# Mutating an antibody Fv against a DUF982 protein

The target is a DUF982 domain-containing protein from the Rhizobium/Agrobacterium group.

Target sequence: MHPNEICNPTEIQWQPVIVKLRGGGERTICGPLQGFEILSLHMVSPNSNICANAARCCRLALERKIPPEQARQAFIAATMDQELRAN

Starting Fv, numbered sequentially along each chain: VH: QVQLVQSGAEVKKPGSSVKVSCKASGYTFTLYLISWVRQAPGQGLEYLGIILPGLGQSNYNEKFKGRVTITADKSTSTAYMELSSLRSEDTAVYYCARSELDDSGDFIPMGVWGQGTMVTVSS VL: DVVMTQSPLSLPVTLGQPASISCRSSQSLLNSNGNSYLYWFQQRPGQSPRRLIYKASNRDSGVPDRFSGSGSGTDFTLKISRVEAEDVGVYYCMQSLQLPYTFGQGTKLEIK

Predicted starting complex, target first:
Amino acid sequence: MHPNEICNPTEIQWQPVIVKLRGGGERTICGPLQGFEILSLHMVSPNSNICANAARCCRLALERKIPPEQARQAFIAATMDQELRAN
Amino acid sequence: QVQLVQSGAEVKKPGSSVKVSCKASGYTFTLYLISWVRQAPGQGLEYLGIILPGLGQSNYNEKFKGRVTITADKSTSTAYMELSSLRSEDTAVYYCARSELDDSGDFIPMGVWGQGTMVTVSS
Amino acid sequence: DVVMTQSPLSLPVTLGQPASISCRSSQSLLNSNGNSYLYWFQQRPGQSPRRLIYKASNRDSGVPDRFSGSGSGTDFTLKISRVEAEDVGVYYCMQSLQLPYTFGQGTKLEIK
């Protein structure tokens, strides 16, 4: 169970995704703005084709040009099996 | 029409703090990263940190950890950089700069720059 | 941190002649997609920096075609095919492969 206090109901949301941090922590990612944050600020090992597509999809979802679920799938693909910088 | 307009020059004493503002216009403030960079007189460029204004999440250069705080006010489309415990070595022009996202989704840093804010630290 | 090293640090050039500035990174800036996360900035006297080249070889909008970037991995070059008076200033390379972003020391271009 992941607390909803990190999910801002006024932001565009997708079904939450759990990502792993270097050092063993986790973050719950509730939508494309948080996904964009991860892709821009927290990637340790860049995977540019998949990461670039995910960032583009998150931007498009934030601009309401694609469904959030499409961006969510791209985000999962970009962050699967990766550990992210905590800061 | 994308513009970043910074606050005016400041003169500060050692040990004090300074807070520089960067007002953004001409784009959706919450969706673009803003970096802060400084330049001491006659010296090169030095990265301080970056913020995603929509979430207020920041990343800092470890060199300045504990002294730099970068924030954003979504209601005024303004980013801020605060540097505490000022030393004479902190005398510099401080710049904000906005990153972009190209058509392939790559982050393209620092495409639009503010005009700079001179901060002078003198005893 | 990725260390960026520029050479030369001072570059006097005769008007109309070519200029070349080198930038070397302490580790590869090449991503698996074939892009190198290397950028060139120009700072004219008294002005804010201006981005000229992104991802090693792509000219920004409004940048004259006499500016070109090349290189991949760890070694990069900015070339000006024919230097004009307005090109006077300091040129910086920067990497964005990882945080913190890091700049080269700068190359001061002067007309001799």

All structures here are predicted, and the binding outcomes come from scoring their interfaces, not from measurement.

1. The first mutant changes heavy-chain serine 104 to valine, heavy-chain phenylalanine 107 to methionine and light-chain leucine 99 to phenylalanine. Ser104 grazes the target, Phe107 rests against target Phe36, Leu39, Ser40 and Ala55, and Leu99 meets target Leu41. Predicted binding is weaker, so the starting design remains the current lead. No reliable pose emerges, but losing a well-packed ring may contribute.

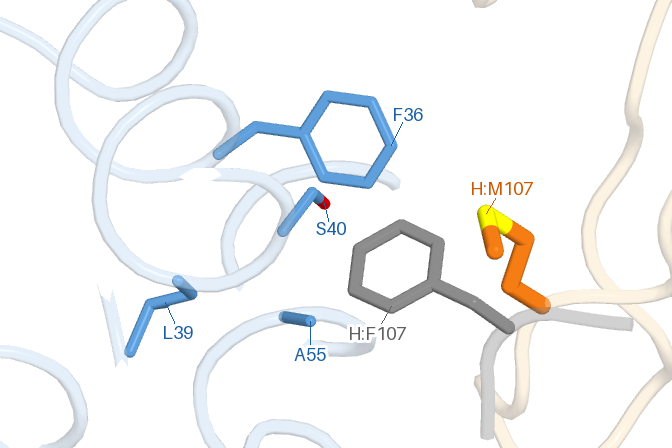
Heavy-chain phenylalanine 107 (gray) to methionine (orange), with target Phe36, Leu39, Ser40 and Ala55 in blue. In every panel, a dashed line is a polar contact in that particular model; the description keeps to bonds found in a majority of the models.

2. Heavy-chain leucine 33 to phenylalanine and aspartate 106 to histidine accompany light-chain asparagine 33 to aspartate. On the target, the leucine contacts Ser40 and Leu41, the aspartate brushes Ser48 and Ala52, and the asparagine meets Ser48. This mutant is inferior by the score. Its placement is too uncertain to show which mutation is responsible.

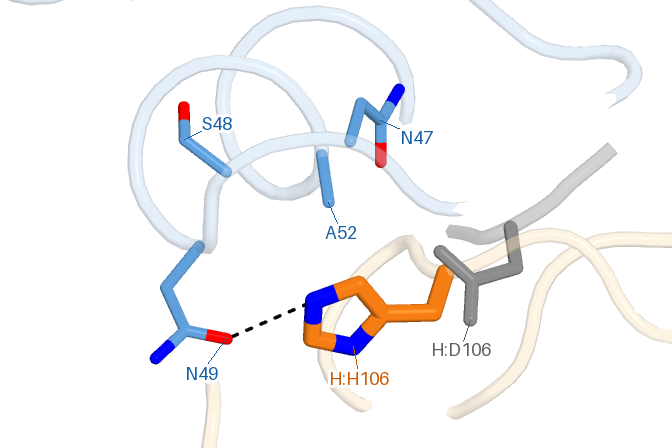
Heavy-chain aspartate 106 to histidine, near target Ser48 and Ala52.

3. The heavy chain takes threonine 30 to asparagine, leucine 33 to valine and aspartate 106 to histidine. Thr30 skims target Leu33, the leucine lies against target Ser40 and Leu41, and Asp106 brushes target Ser48 and Ala52. A large predicted gain makes this the current lead. In a shifted pose, Asn30 grazes target Glu37, Val33 meets target Val44, and His106 hydrogen-bonds to target Asn49 while resting against Ala52. Histidine's polar ring plausibly suits this junction of loop and helix, but it also appears in mutant 2 and cannot take sole credit.

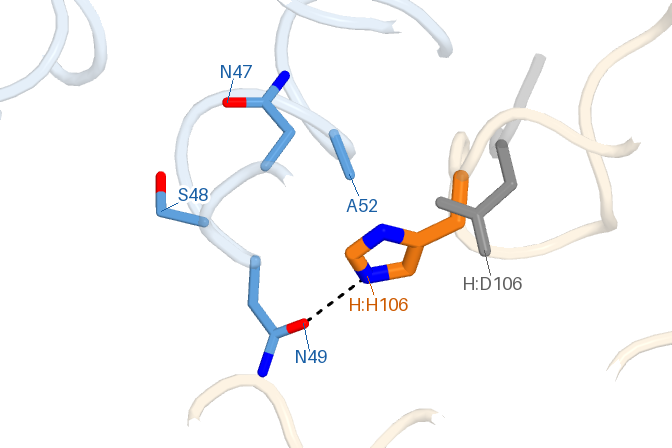
Heavy-chain aspartate 106 to histidine, near target Asn49 and Ala52.

4. Heavy-chain leucine 101 and phenylalanine 107 both change to tryptophan, and light-chain tyrosine 101 to isoleucine. Leu101 sits among target Phe36, Met43, Ala55 and Arg59, Phe107 covers target Met43 and Val44, and Tyr101 hydrogen-bonds to that valine's backbone. The combination is predicted to be severely damaging. No dependable pose results; the tryptophans may be too bulky, and isoleucine lacks the bonding hydroxyl.

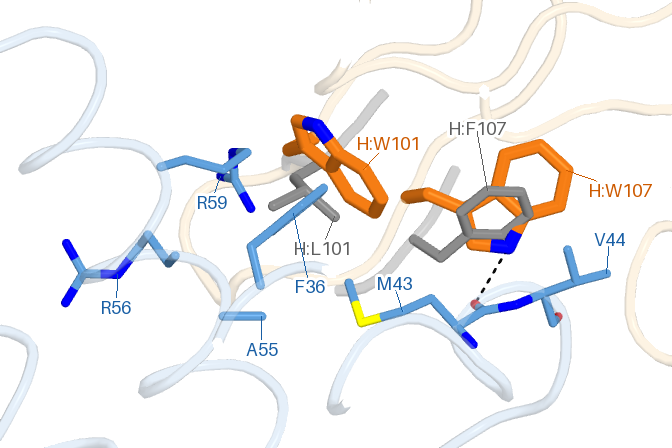
Heavy-chain leucine 101 and phenylalanine 107 to tryptophan, with target Phe36, Met43 and Val44.

5. The light chain receives asparagine 33 to aspartate, glutamine 98 to glycine and leucine 99 to arginine. Asn33 hydrogen-bonds to the backbone of target Asn47, Gln98 has no consistent partner, and Leu99 just reaches target Val44. This mutant is expected to be a much weaker binder. Its geometry is unresolved, though aspartate's inability to donate a hydrogen bond could matter.

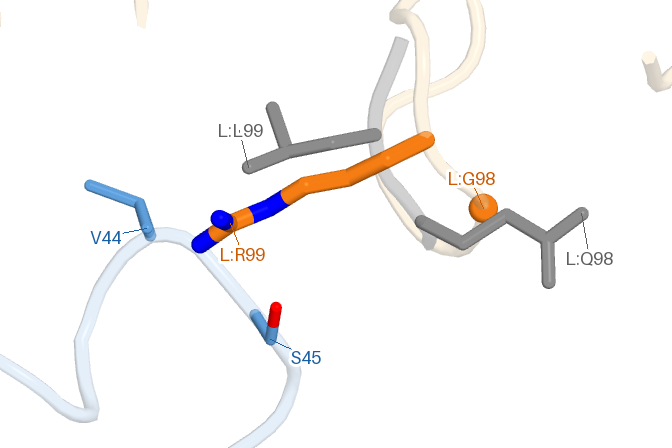
Light-chain leucine 99 to arginine and glutamine 98 to glycine, overlaid on the earlier pose beside target Val44 and Ser45.

6. The heavy-chain mutations are leucine 55 to tyrosine, glutamate 100 to aspartate and leucine 101 to glutamate. Leu55 touches target Glu37 and Leu41, Glu100 makes no lasting contact, and Leu101 occupies the patch around target Phe36. The predicted loss is large. The complex cannot be modelled reliably, but putting a charge on that largely nonpolar patch is probably costly.

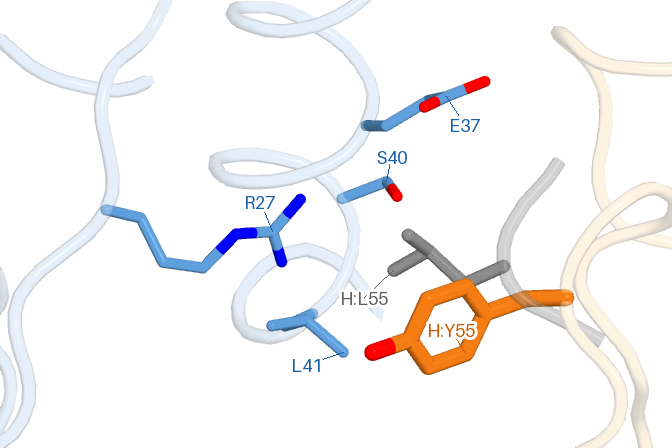
Heavy-chain leucine 55 to tyrosine, overlaid on the earlier pose near target Glu37 and Leu41.

7. Heavy-chain leucine 31 to tyrosine and histidine 106 to leucine join light-chain leucine 97 to phenylalanine. Leu31 nestles against target Leu33, Phe36 and Leu62, His106 bonds to target Asn49, and Leu97 skims target Ser45 and Pro46. Predicted binding is far weaker. With no trustworthy pose, loss of the histidine's hydrogen bond is only a possible cause.

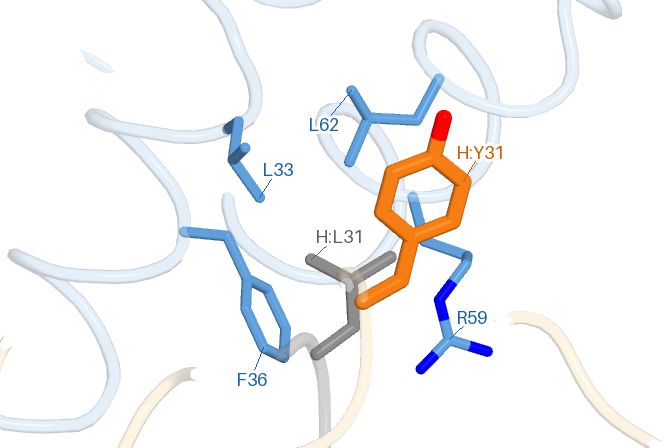
Heavy-chain leucine 31 to tyrosine, with target Leu33, Phe36, Arg59 and Leu62.

8. This mutant combines heavy-chain glycine 54 to arginine with light-chain tyrosine 37 to lysine and leucine 97 to threonine. Gly54 grazes target Glu37, while Tyr37 leans on target Pro46, which Leu97 brushes. It is markedly inferior by the score. Its contacts are uncertain; aromatic rings pack well against proline, and lysine may be a poor substitute.

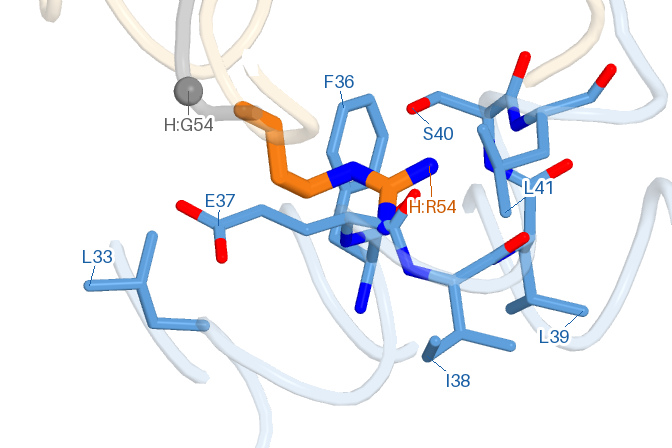
Heavy-chain glycine 54 to arginine, superimposed on the earlier pose near target Phe36, Glu37 and Ser40.

9. Heavy-chain leucine 101 to methionine comes with light-chain tyrosine 37 to leucine and tyrosine 101 to isoleucine. The original residues engage the target's Phe36 patch, Pro46 and Val44 backbone, respectively. A large predicted loss follows. No clear pose is found, perhaps because both tyrosines help seat the light chain.

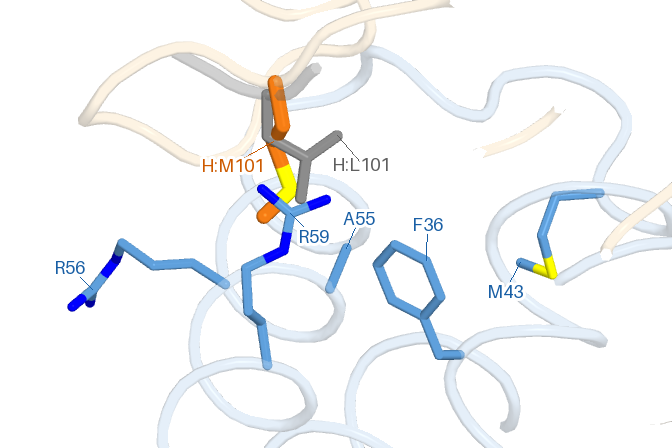
Heavy-chain leucine 101 to methionine, with target Phe36, Met43, Ala55 and Arg59.

10. The light chain takes asparagine 33 to glutamine, serine 96 to isoleucine and leucine 97 to serine. Asn33 bonds to the backbone of target Asn47, and the others make glancing contact around target Pro46. A far weaker binder is expected. The arrangement is uncertain, but glutamine may be too long to preserve that bond.

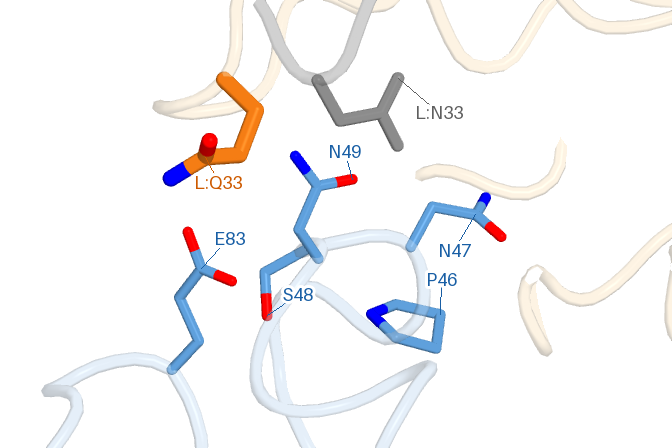
Light-chain asparagine 33 to glutamine, beside target Pro46, Asn47, Ser48 and Asn49.

11. Heavy-chain leucine 52 to phenylalanine and leucine 101 to isoleucine accompany light-chain leucine 99 to glutamine. On the target, Leu52 covers Ser40 and Leu41, Leu101 contacts Phe36, Met43, Ala55 and Arg59, and Leu99 grazes Val44. The set is predicted to be highly damaging. Phe52 now meets target Glu37 and Leu41, Ile101 retains only target Phe36, Gln99 finds no stable partner, and heavy-chain Val33 loses target Val44. Isoleucine branches nearer the backbone than leucine, so its reduced packing suggests that shape matters alongside hydrophobicity.

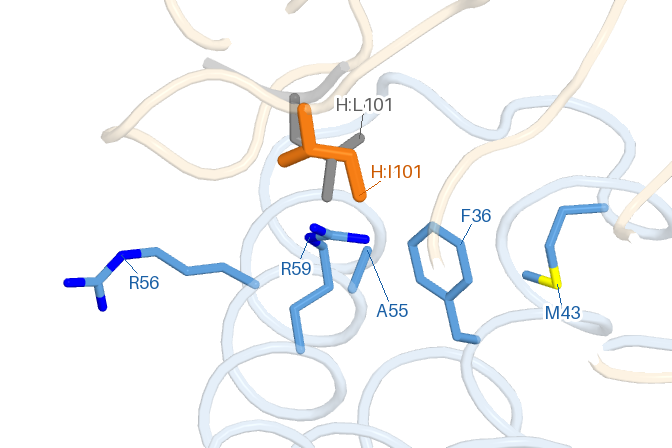
Heavy-chain leucine 101 to isoleucine, with target Phe36, Met43, Ala55 and Arg59.

12. The heavy chain receives leucine 31 to valine, isoleucine 50 to alanine and phenylalanine 107 to valine. Leu31 contacts target Leu33, Phe36 and Leu62, Ile50 meets target Val44, and Phe107 spans target Met43 and Val44. Predicted binding is much weaker. No convincing pose appears, possibly because the smaller side chains leave gaps.

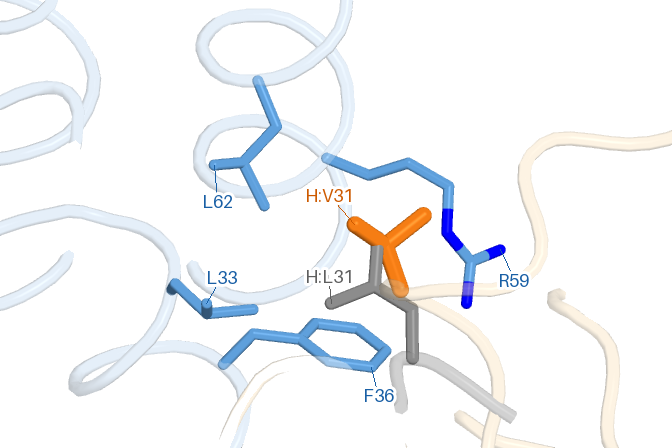
Heavy-chain leucine 31 to valine, near target Leu33, Phe36 and Leu62.

13. Heavy-chain valine 33 to leucine, a reversion, joins heavy-chain glutamine 57 to serine and light-chain leucine 99 to arginine. Val33 rests on target Val44, which Leu99 only brushes, and Gln57 skims target Leu41. Far superior by the score, this mutant becomes the current lead. The pose shifts again, and heavy-chain Leu33, Leu52 and Leu55 recover their starting contacts. Ser57 hydrogen-bonds to target Glu37. Arg99 lies against target Leu41 and bonds to the backbone there and at Ser40, despite the like charge of target Arg85 nearby. These bonds may secure the restored packing, although the same arginine in mutant 5 suggests that context matters.

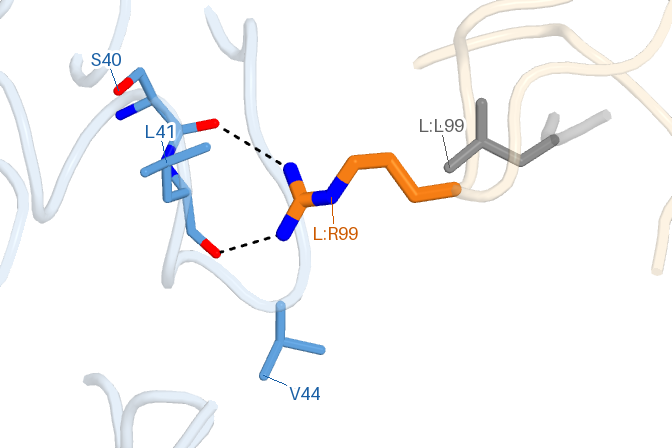
Light-chain leucine 99 to arginine, with target Ser40, Leu41 and Val44.

14. Heavy-chain leucine 55 to phenylalanine and histidine 106 to serine come with light-chain asparagine 31 to phenylalanine. Leu55 lies along target Leu33, Gln34 and Glu37, while His106 and Asn31 hydrogen-bond to the target backbone at Asn47 and Pro46, respectively. The result is a steep predicted loss. The pose is unreliable, plausibly because the grip on this target loop is disrupted.

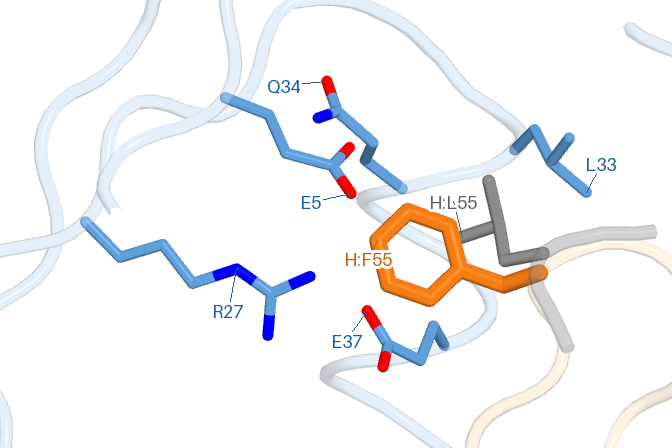
Heavy-chain leucine 55 to phenylalanine, near target Leu33, Gln34 and Glu37.

15. Heavy-chain isoleucine 50 to threonine and aspartate 103 to phenylalanine accompany light-chain arginine 99 to tyrosine. Ile50 grazes target Leu41, Asp103 grazes target Arg56, and Arg99 bonds to the backbone of target Ser40 and Leu41. This mutant is expected to be a much weaker binder. Thr50 and Tyr99 pack against target Leu41, and Phe103 stays peripheral. Tyr99 keeps the bond to Ser40 but not Leu41, and light-chain Asn31 loses its bond to target Pro46. These losses may outweigh a new bond from heavy-chain Asn59 to the Leu41 backbone.

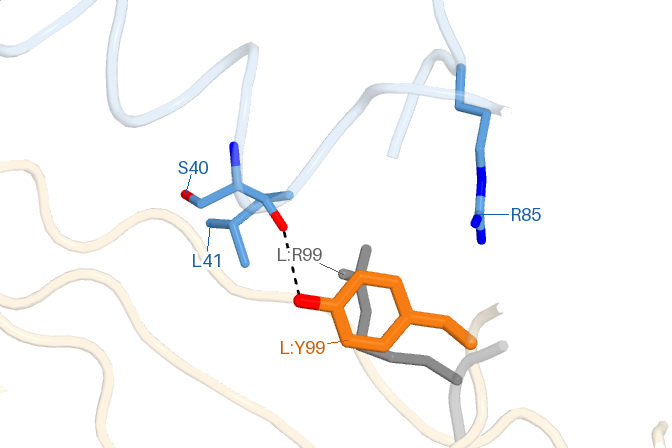
Light-chain arginine 99 to tyrosine, with target Ser40, Leu41 and Arg85.

Mutant 13 is the best design overall, with predicted binding far stronger than at the start. It carries heavy-chain threonine 30 to asparagine, glutamine 57 to serine and aspartate 106 to histidine, plus light-chain leucine 99 to arginine.

Final sequence: VH: QVQLVQSGAEVKKPGSSVKVSCKASGYTFNLYLISWVRQAPGQGLEYLGIILPGLGSSNYNEKFKGRVTITADKSTSTAYMELSSLRSEDTAVYYCARSELDDSGHFIPMGVWGQGTMVTVSS VL: DVVMTQSPLSLPVTLGQPASISCRSSQSLLNSNGNSYLYWFQQRPGQSPRRLIYKASNRDSGVPDRFSGSGSGTDFTLKISRVEAEDVGVYYCMQSLQRPYTFGQGTKLEIK

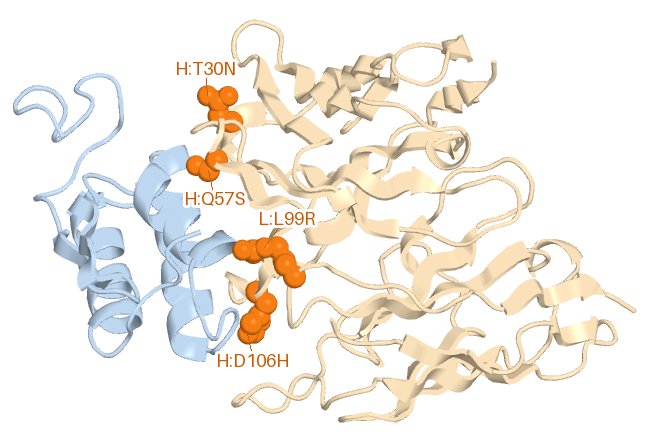
The final complex, with the target pale blue, the binder pale orange and side chains that differ from the start as orange spheres.

Against this target, the predictions favor close hydrophobic packing supported by hydrogen bonds. Heavy-chain Leu33, Leu52 and Leu55 cover the target helix running from Leu33 to Leu41. Heavy-chain Leu101 and Phe107 bridge target Phe36 and Ala55, while heavy-chain Leu31 and Tyr32 engage target Arg59. The target loop from Pro46 to Asn49 appears to suit hydrogen-bonding side chains, supplied by heavy-chain His106 and light-chain Asn31, Asn33 and Tyr37. The favored design also offers target Glu37 a small hydroxyl side chain, heavy-chain Ser57, and reaches the target backbone with a long donor, light-chain Arg99.

The predictions disfavor enlarging or shrinking heavy-chain Leu31 and Phe107, making heavy-chain Leu55 aromatic, reshaping or charging heavy-chain Leu101, and replacing the loop's polar partners. Because every mutant combines several mutations, each of these preferences remains an inference.